An antibody Fv against the bacterial phosphocarrier protein HPr

The surface this antibody covers on its target, a bacterial HPr family phosphocarrier protein, is made of helices, a stretch of strand and the loops beside them. The helices display methionine, isoleucine, leucine and valine, while the strand and loops add polar groups such as serine and asparagine.

Target sequence: MRVGNLYEVEVTLQNSQGMHVRPAKLFVELAIKFSSHVDVVFKDLSANGKSIMGLLGLLAYKGCTLKIRATGDDAQEAVTALAKLVNSGFNEE

Starting antibody: VH: QVQLVQSGAEVKKPGASVKVSCKASGYTFTSYGMHWVRQAPGQGLEWVGWIRNYYGYTFYAQKFRGRVTMTRDTSISTAYMELSRLRSDDTAVYYCARGARPGSADDFGYWGRGTLVTVSS VL: QAVLTQPPSVSGAPGQRVTISCTGSSSNIDLFLFFHWYQQLPGTAPKLLIYGDNKRPSGVPDRFSGSKSGTSASLAITGLQAEDEADYYCQSFDLKLMATVFGGGTQLTVL

Structure prediction before any mutation:
């Protein structure tokens, strides 16, 4: 859903270790391919989706709900791709 | 307006510890993290580590692991860096720095004025 | 080990264009994310000049620009002014080290 170049989706972390180093690296490596600004929201915290330390600092665990928010010309493509990555469990247990 | 006010200069002997403070104002402290960066006299910038103020989660440069501890007190919006087992090559100005935008930990948008720590026998 | 390499010094006359390079080592060439640049005037803290490879914070003149090509980043200063005489640092995140790294710094002299 778009409101003025903003798209967002909710996803649930599937992988057993949550947002640890490997998932954070994969997320950022995908996110930087898009020109849009990307935020990942967990509870009261927001992290820049293109920042590994920002994502690690969320301390997000398996089963938690994250909101992926993107703003920019390719924002819809960005949230779609990133949501797919999260929903795959970053291809790990 | 964002302000980062650091504690005053320190003189220490080798083997001692130092704890530098960085009091933040002008923003929601727990929405950001705090970086620490040092600069030896006449030398370049060297990243020491980062703390996520909300949780107290820390991420240290490999060189300082085992000697650095970063903490914060959210009730007074203050971050701390403690460096132990000091040696003469730890002599430097120590800066605290915050990212330019909420949730960003990859750039250093705001800097304290620095705290000179001198380690001499 | 220096992870990001900058020339130790550059110089230019007022009004000229200078560039400062920032190059990752071969062992880390494909592991850097965004490049950021800082200006440090004598006796002062660094100041963010360029972030996200090529974006300027509010208040930074448009004669400062950044670019990235492969594993190299470049800072360009056009219309050089005496007040630009400072040290300049590039910075990025090294994915192999999982650490923020700075370049060694470049001393800009305005002639």
């Amino acid at each position: 859903m778009r409101v003025g170049n903003l798209y967002e989706v909710e996803v649930t972390l599937q992988n057993s270790q949550g947002m640890h180093v490997r998932p954070a690296k994969l997320f950022v490596e995908l996110a930087i391919k898009f020109s849009s600004h990307v935020d990942v929201v967990f509870k009261d915290l927001s992290a820049n989706g293109k920042s590994i330390m920002g994502l690690l600092g969320l301390l997000a665990y398996k089963g938690c709900t994250l909101k992926i928010r993107a703003t920019g010309d390719d924002a819809q493509e960005a949230v779609t791709a990133l949501a797919k990555l999260v929903n795959s469990g970053f291809n790990e247990e | 307006q964002v302000q980062l006010v650091q504690s005053g200069a320190e003189v220490k002997k080798p083997g001692a510890s130092v704890k530098v403070s960085c009091k933040a104002s002008g923003y929601t402290f727990t929405s950001y993290g705090m970086h620490w960066v040092r600069q030896a006299p006449g030398q370049g910038l060297e990243w020491v580590g980062w703390i996520r103020n909300y949780y107290g989660y820390t991420f240290y440069a490999q060189k300082f692991r085992g000697r650095v501890t970063m903490t914060r007190d959210t009730s007074i919006s203050t971050a701390y860096m403690e460096l132990s087992r000091l040696r003469s090559d730890d002599t430097a100005v120590y800066y605290c720095a915050r990212g330019a935008r909420p949730g960003s930990a990859d750039d250093f948008g705001y800097w304290g004025r620095g705290t000179l720590v001198t380690v001499s026998s | 080990q220096a992870v990001l390499t900058q020339p130790p010094s550059v110089s230019g006359a007022p009004g000229q264009r200078v560039t400062i390079s920032c190059t990752g080592s071969s062992s880390n060439i494909d592991l850097f994310l965004f490049f950021h640049w800082y200006q440090q005037l004598p006796g002062t803290a660094p100041k963010l000049l360029i972030y996200g490879d090529n974006k300027r914070p509010s208040g930074v003149p448009d004669r400062f620009s950044g670019s990235k090509s492969g594993t190299s980043a470049s800072l360009a200063i056009t219309g050089l002014q005496a007040e630009d005489e400072a040290d300049y640092y590039c910075q990025s995140f090294d994915l192999k080290l999982m650490a923020t790294v700075f370049g060694g710094g470049t001393q800009l002299t305005v002639l």

Antibody residues are marked HC (heavy chain) or LC (light chain), and numbering runs sequentially along each chain. All structures and binding effects here are computed estimates, and none has been measured. Each variant is built on and compared with the current lead, which is initially the starting antibody.

Q: What happens with threonine in place of HC Tyr55 and asparagine in place of HC Tyr57?

A: Predicted affinity decreases. In CDR-H2, HC Tyr55 rests against target Leu45 and Gly57 through Leu59 and hydrogen-bonds to the Leu58 backbone, while HC Tyr57 covers target Leu56, Gly57 and Leu59. Small polar residues may cover this hydrophobic patch poorly, but the variant cannot be placed reliably.

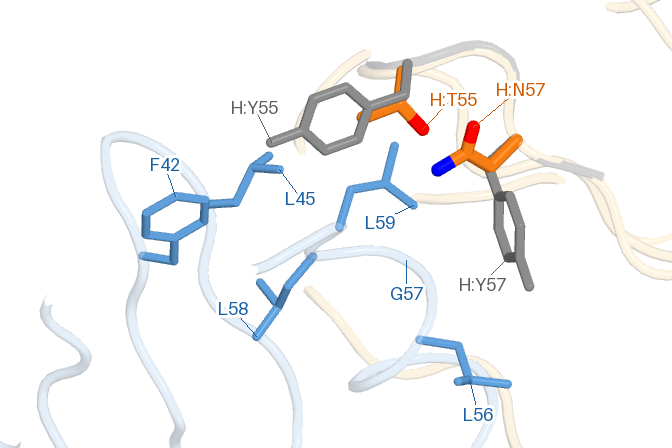
Threonine and asparagine (orange) in place of HC Tyr55 and Tyr57 (gray), overlaid on the earlier pose near target Leu45, Gly57 and Leu59 (blue). These views use one predicted model apiece and draw its polar contacts as dashes; a bond that most other predictions lack is treated as absent in the text.

Q: What about histidine in place of HC Tyr55?

A: The modelled interaction gets stronger, and this becomes the current lead. Histidine gives up target Leu45 and Leu58, keeps Gly57 and Leu59, and moves the hydrogen bond to the Gly57 backbone. A compact ring may suit that backbone better.

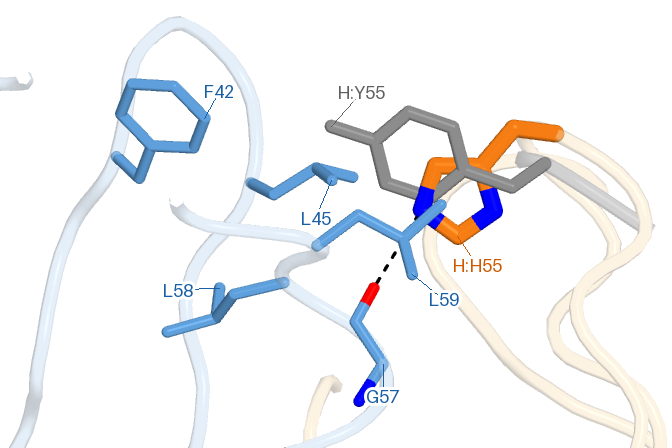
Histidine in place of HC Tyr55, near target Leu45, Gly57, Leu58 and Leu59.

Q: How do glutamate in place of HC Ala105 and phenylalanine in place of LC Leu95 fare?

A: Predicted affinity increases, and both are kept. In CDR-H3, glutamate retains target Met53, adds Gly54 and bonds through its backbone to Ser51. In CDR-L3, phenylalanine reaches beyond target Ile52 to Val21 and Lys25. HC Ser104 and HC Asp106 also gain hydrogen bonds. Fuller packing probably helps, though the credit is not separable here.

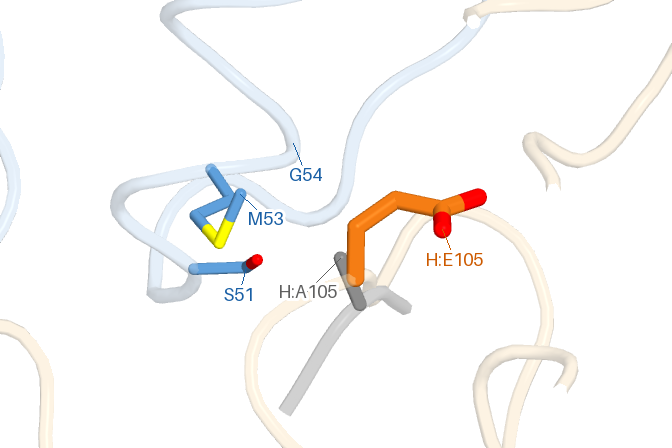
Glutamate in place of HC Ala105, with target Ser51, Met53 and Gly54.

Q: What follows from serine in place of HC Glu105 and aspartate in place of LC Ile29?

A: The variant is less likely to bind, by the model. Serine still touches target Met53 but loses Gly54 and the Ser51 bond. LC position 29, in CDR-L1, has no consistent target contact either way, although a charge there could disturb its loop.

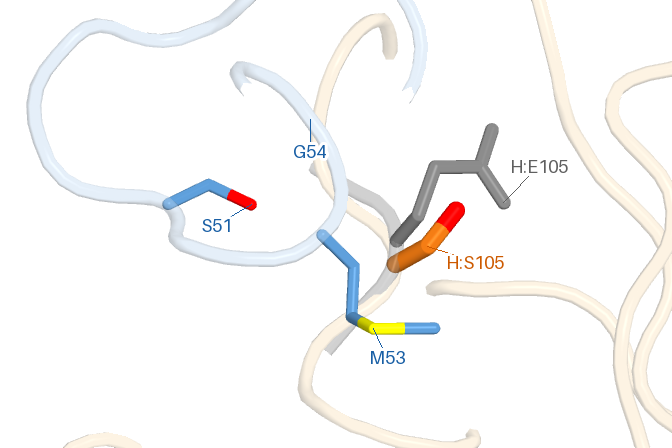
Serine in place of HC Glu105, with target Ser51, Met53 and Gly54.

Q: What does phenylalanine in place of HC His35 do?

A: It is predicted to destabilize the complex. Both rings meet target Met53 from CDR-H1, so the contacts do not explain the difference.

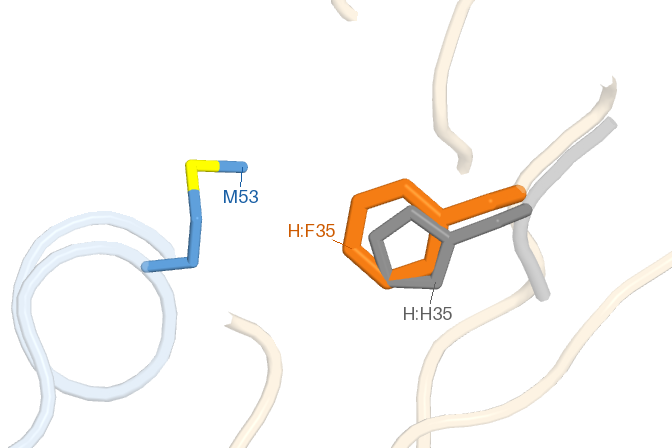
Phenylalanine in place of HC His35, beside target Met53.

Q: And glycine in place of HC Glu105, with glutamate in place of LC Thr100?

A: The modelled interaction gets much weaker. Glycine preserves the backbone bond to target Ser51 but has no side chain to lay against Met53 and Gly54. LC position 100, in CDR-L3, only grazes target Met53 before and after. Lost packing, a looser loop or a charge near methionine could each contribute.

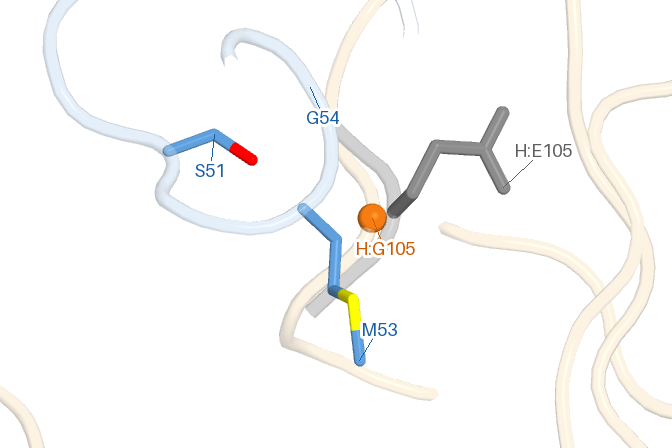
Glycine in place of HC Glu105, with target Ser51, Met53 and Gly54.

Q: What comes of phenylalanine in place of HC Arg52 and methionine in place of HC Asp106?

A: Predicted affinity decreases sharply, and no dependable binding arrangement emerges. HC Arg52 in CDR-H2 only skims the target, whereas HC Asp106 in CDR-H3 hydrogen-bonds to target Ser51 and the backbone of Ile52 and Met53. Methionine cannot reproduce those bonds, a plausible cause that this pair does not isolate.

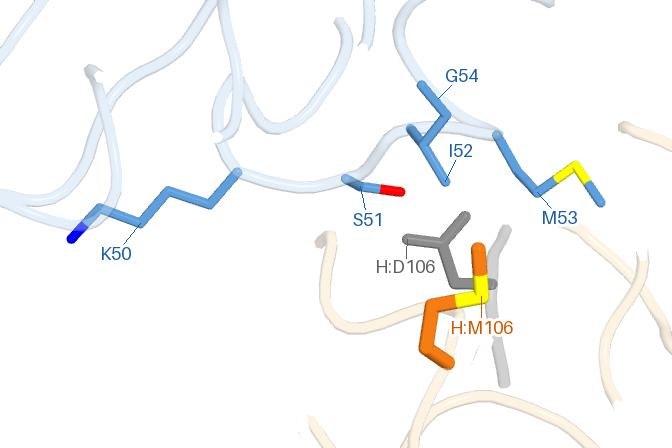
Methionine in place of HC Asp106, near target Ser51, Ile52 and Met53.

Q: What about leucine in place of both HC Arg52 and LC Phe95?

A: Binding becomes less likely, by the model. HC Leu52 gains packing against target Gly57 and Leu59, but LC Leu95 loses target Val21 while holding Lys25 and Ile52. The bond from HC Glu105 to target Ser51 also disappears. These losses may outweigh the gain.

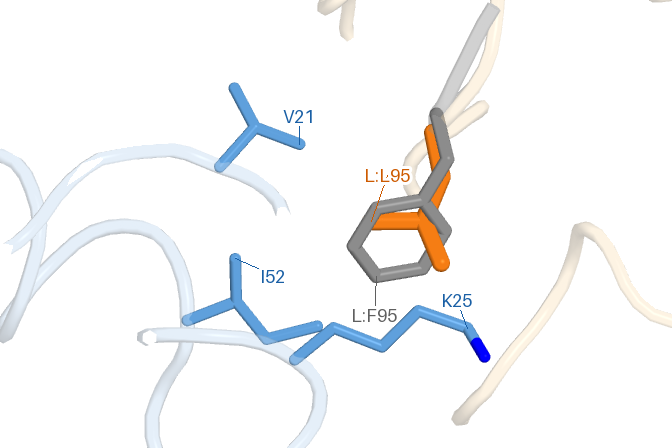
Leucine in place of LC Phe95, with target Val21, Lys25 and Ile52.

Q: How does tyrosine in place of HC Arg52 fare?

A: The modelled interaction gets weaker. Arginine brushes target Leu45, Ser46 and Gly57, while tyrosine settles against Gly57. That firmer contact does not account for the result, though the ring may be awkward to accommodate.

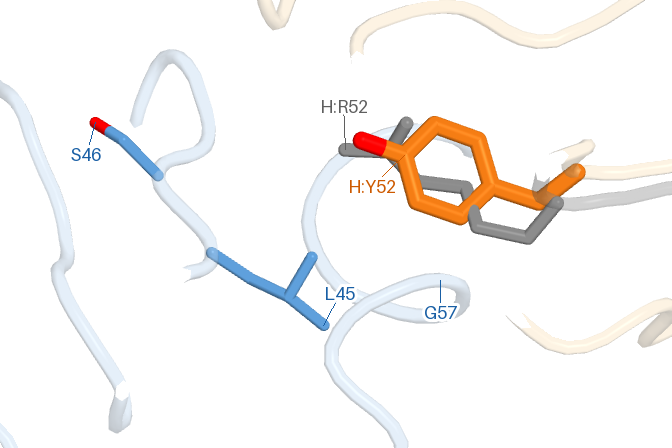
Tyrosine in place of HC Arg52, near target Leu45, Ser46 and Gly57.

Q: What is the effect of arginine in place of HC Asp106?

A: It is predicted to destabilize the complex severely, and the antibody's placement becomes uncertain. Target Ile52 and Met53 begin a helix, where exposed backbone NH groups typically welcome a small, negatively charged acceptor. Long, positive arginine probably fails to match either that geometry or that chemistry.

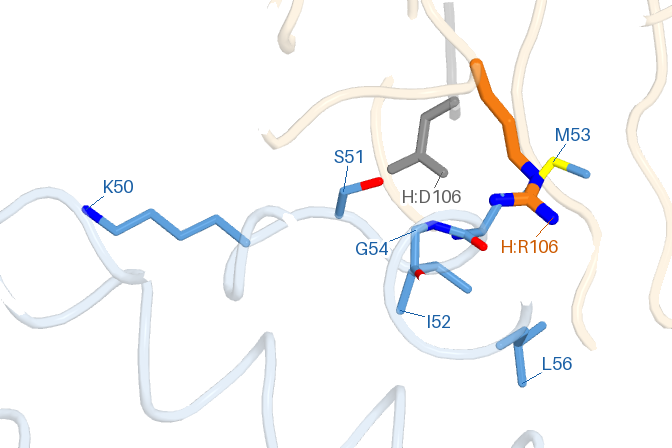
Arginine in place of HC Asp106, overlaid on the earlier pose near target Ser51, Ile52 and Met53.

Q: What happens with valine in place of HC Gly103 and tryptophan in place of LC Thr100?

A: The variant is far less likely to bind, by the model. Valine touches target Ser46, Ala47 and Asn48 but loses glycine's backbone-to-backbone bond with Asn48, and tryptophan presses on target Met53. HC Ser104 and HC Glu105 lose hydrogen bonds too, suggesting that the added bulk unseats CDR-H3.

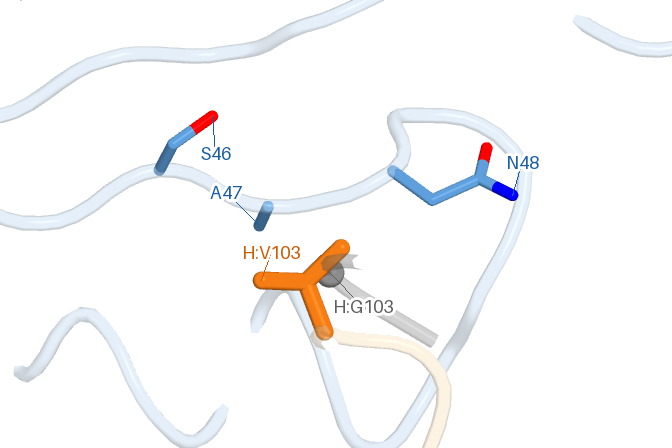
Valine in place of HC Gly103, with target Ser46, Ala47 and Asn48.

Q: And asparagine in place of HC His55, with leucine in place of HC Tyr57?

A: Predicted affinity decreases. Leucine maintains tyrosine's contact with target Leu59, but asparagine merely brushes the surface and lacks histidine's bond to the target Gly57 backbone. That missing bond is a possible cause.

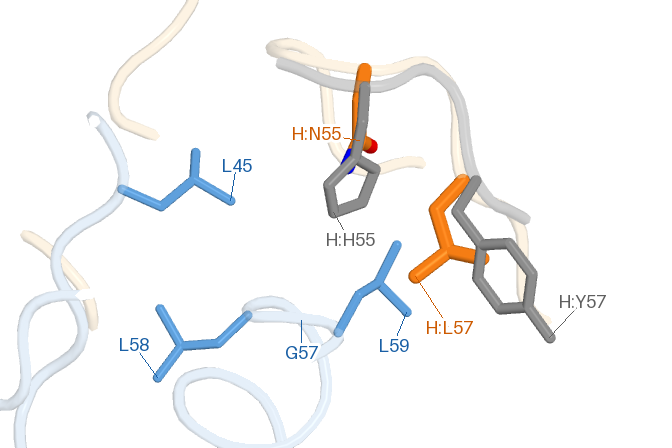
Asparagine and leucine in place of HC His55 and Tyr57, near target Gly57 and Leu59.

Q: What do isoleucine in place of HC Asp106 and tyrosine in place of LC Phe93 do?

A: Together they make the modelled interaction much weaker, with no trustworthy pose. Isoleucine cannot supply aspartate's hydrogen bonds. Tyrosine adds a hydroxyl to a CDR-L3 ring that sits among target Ile52, Met53 and Leu56 in the current lead, which may be a further cost.

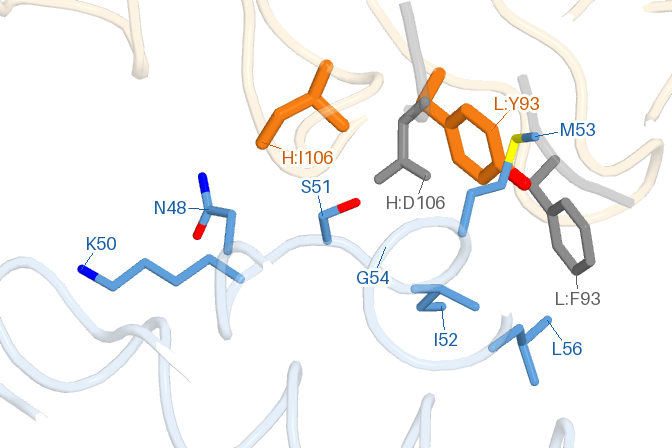
Isoleucine in place of HC Asp106 and tyrosine in place of LC Phe93, near target Ser51, Ile52, Met53 and Leu56.

Q: What about valine in place of LC Phe93?

A: This substitution is predicted to destabilize the complex. Valine keeps target Ile52 and Met53 but falls short of Leu56. Although LC Met98 picks up target Ile52 and Leu56, the larger ring seems to fill this space better.

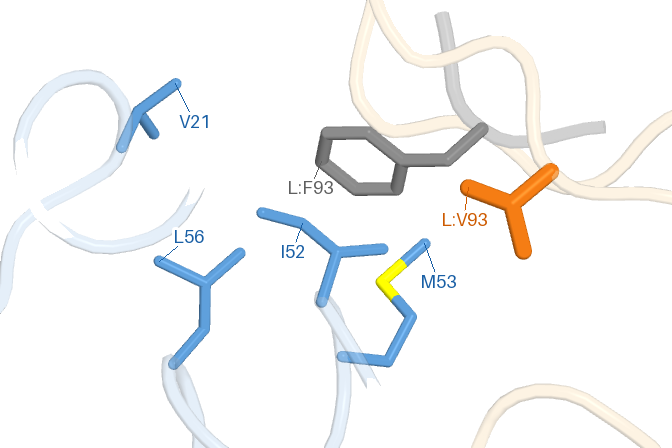
Valine in place of LC Phe93, with target Ile52, Met53 and Leu56.

Q: How do methionine in place of HC Arg52 and isoleucine in place of HC Asp106 fare?

A: Predicted affinity decreases steeply, and the new contacts cannot be assigned reliably. Since the arginine makes only glancing contact, the likelier cause is the loss of aspartate's bonds to target Ser51, Ile52 and Met53.

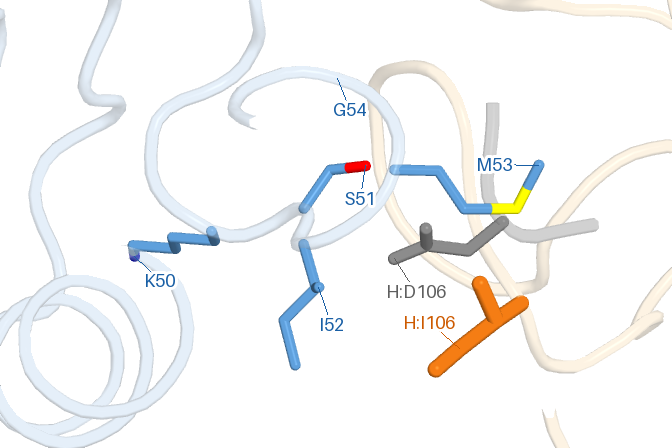
Isoleucine in place of HC Asp106, near target Ser51, Ile52 and Met53.

Q: What follows from glutamine in place of HC Arg52 and alanine in place of HC Tyr57?

A: The pair is predicted to stabilize the complex and joins the current lead. Glutamine lies against target Leu45, which arginine only brushes, and alanine still reaches target Leu59. The tyrosine ring thus appears dispensable in this setting, though either substitution could supply the gain.

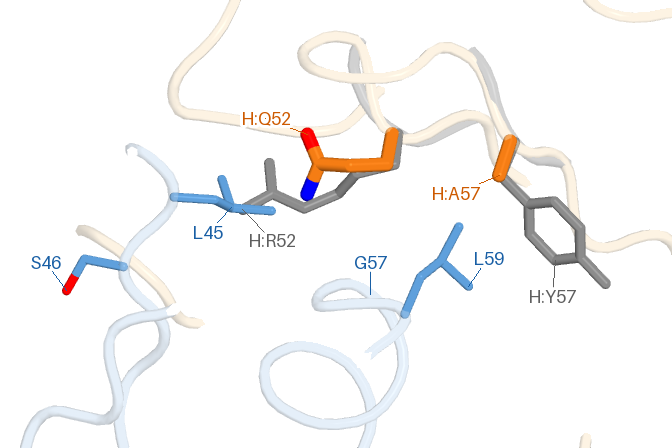
Glutamine and alanine in place of HC Arg52 and Tyr57, near target Leu45 and Leu59.

Q: What comes of glutamine in place of HC Trp50 and tyrosine in place of LC Leu33?

A: By the model, binding is far less likely. In CDR-H2, glutamine keeps target Met53 but loses Gly57. In CDR-L1, tyrosine meets target Lys25 and Ile52 instead of Val28 and Glu29. The antibody shifts and sheds contacts with target Asp44 and Leu45, so one or both original residues may help set its orientation.

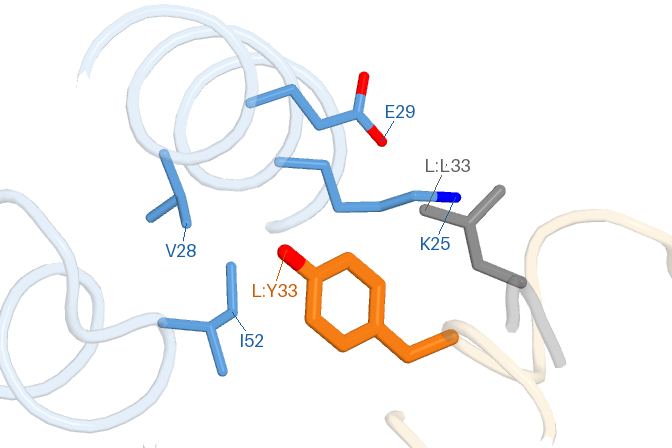
Tyrosine in place of LC Leu33, with the earlier antibody overlaid on the new pose, near target Lys25, Val28, Glu29 and Ile52.

Q: What does asparagine in place of LC Leu33 do?

A: The modelled interaction gets weaker. Asparagine trades target Val28 and Glu29 for Ile52, and heavy-chain contacts with target Ile52, Met53 and Gly54 thin out. Leucine's aliphatic shape probably suits this helix face better.

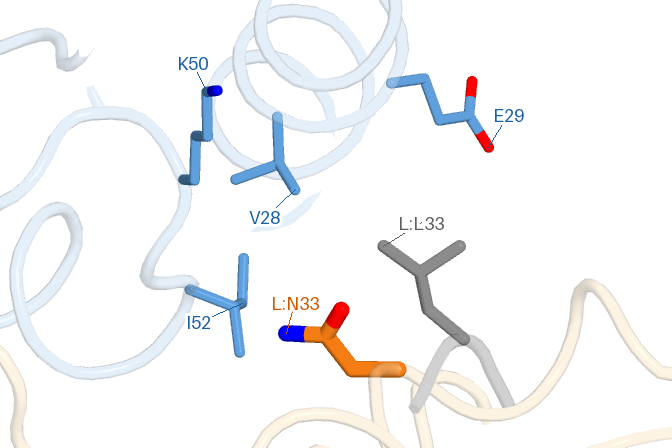
Asparagine in place of LC Leu33, with target Val28, Glu29 and Ile52.

The best design overall carries glutamine in place of HC Arg52, histidine in place of HC Tyr55, alanine in place of HC Tyr57, glutamate in place of HC Ala105 and phenylalanine in place of LC Leu95. Its interface is confidently modelled, and its predicted affinity is far higher than at the start.

Final antibody: VH: QVQLVQSGAEVKKPGASVKVSCKASGYTFTSYGMHWVRQAPGQGLEWVGWIQNYHGATFYAQKFRGRVTMTRDTSISTAYMELSRLRSDDTAVYYCARGARPGSEDDFGYWGRGTLVTVSS VL: QAVLTQPPSVSGAPGQRVTISCTGSSSNIDLFLFFHWYQQLPGTAPKLLIYGDNKRPSGVPDRFSGSKSGTSASLAITGLQAEDEADYYCQSFDFKLMATVFGGGTQLTVL

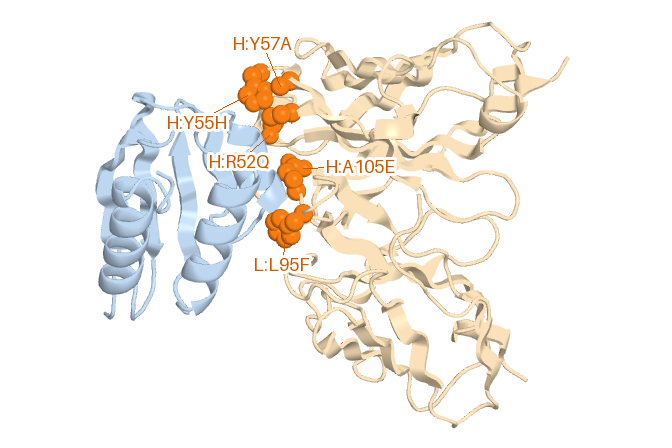
The final complex, with the target pale blue, the antibody pale orange and the changed side chains as orange spheres.

Against this target, the predictions favor a hydrogen-bonded CDR-H3 surrounded by hydrophobic packing. HC Asp106 anchors target Ser51 and the adjoining helix backbone, HC Gly103 and Ser104 bond to target Asn48, and HC Glu105 spans target Met53 and Gly54. The rings of HC His35, Trp47 and Trp50 and LC Phe93 gather around target Met53, while LC Phe95 and Leu33 cover the neighboring helix. Toward target Leu45 and Leu59, the preferred combination is HC Gln52, His55 and Ala57, with histidine supplying a backbone hydrogen bond.

The predictions argue most strongly against replacing HC Asp106. They also disfavor phenylalanine at HC 35, tyrosine at HC 52, valine at LC 93 and asparagine at LC 33. On the less direct evidence of paired substitutions, they discourage enlarging HC Gly103, shortening HC Glu105, removing the ring of HC Trp50, and adding bulk or charge at LC Thr100.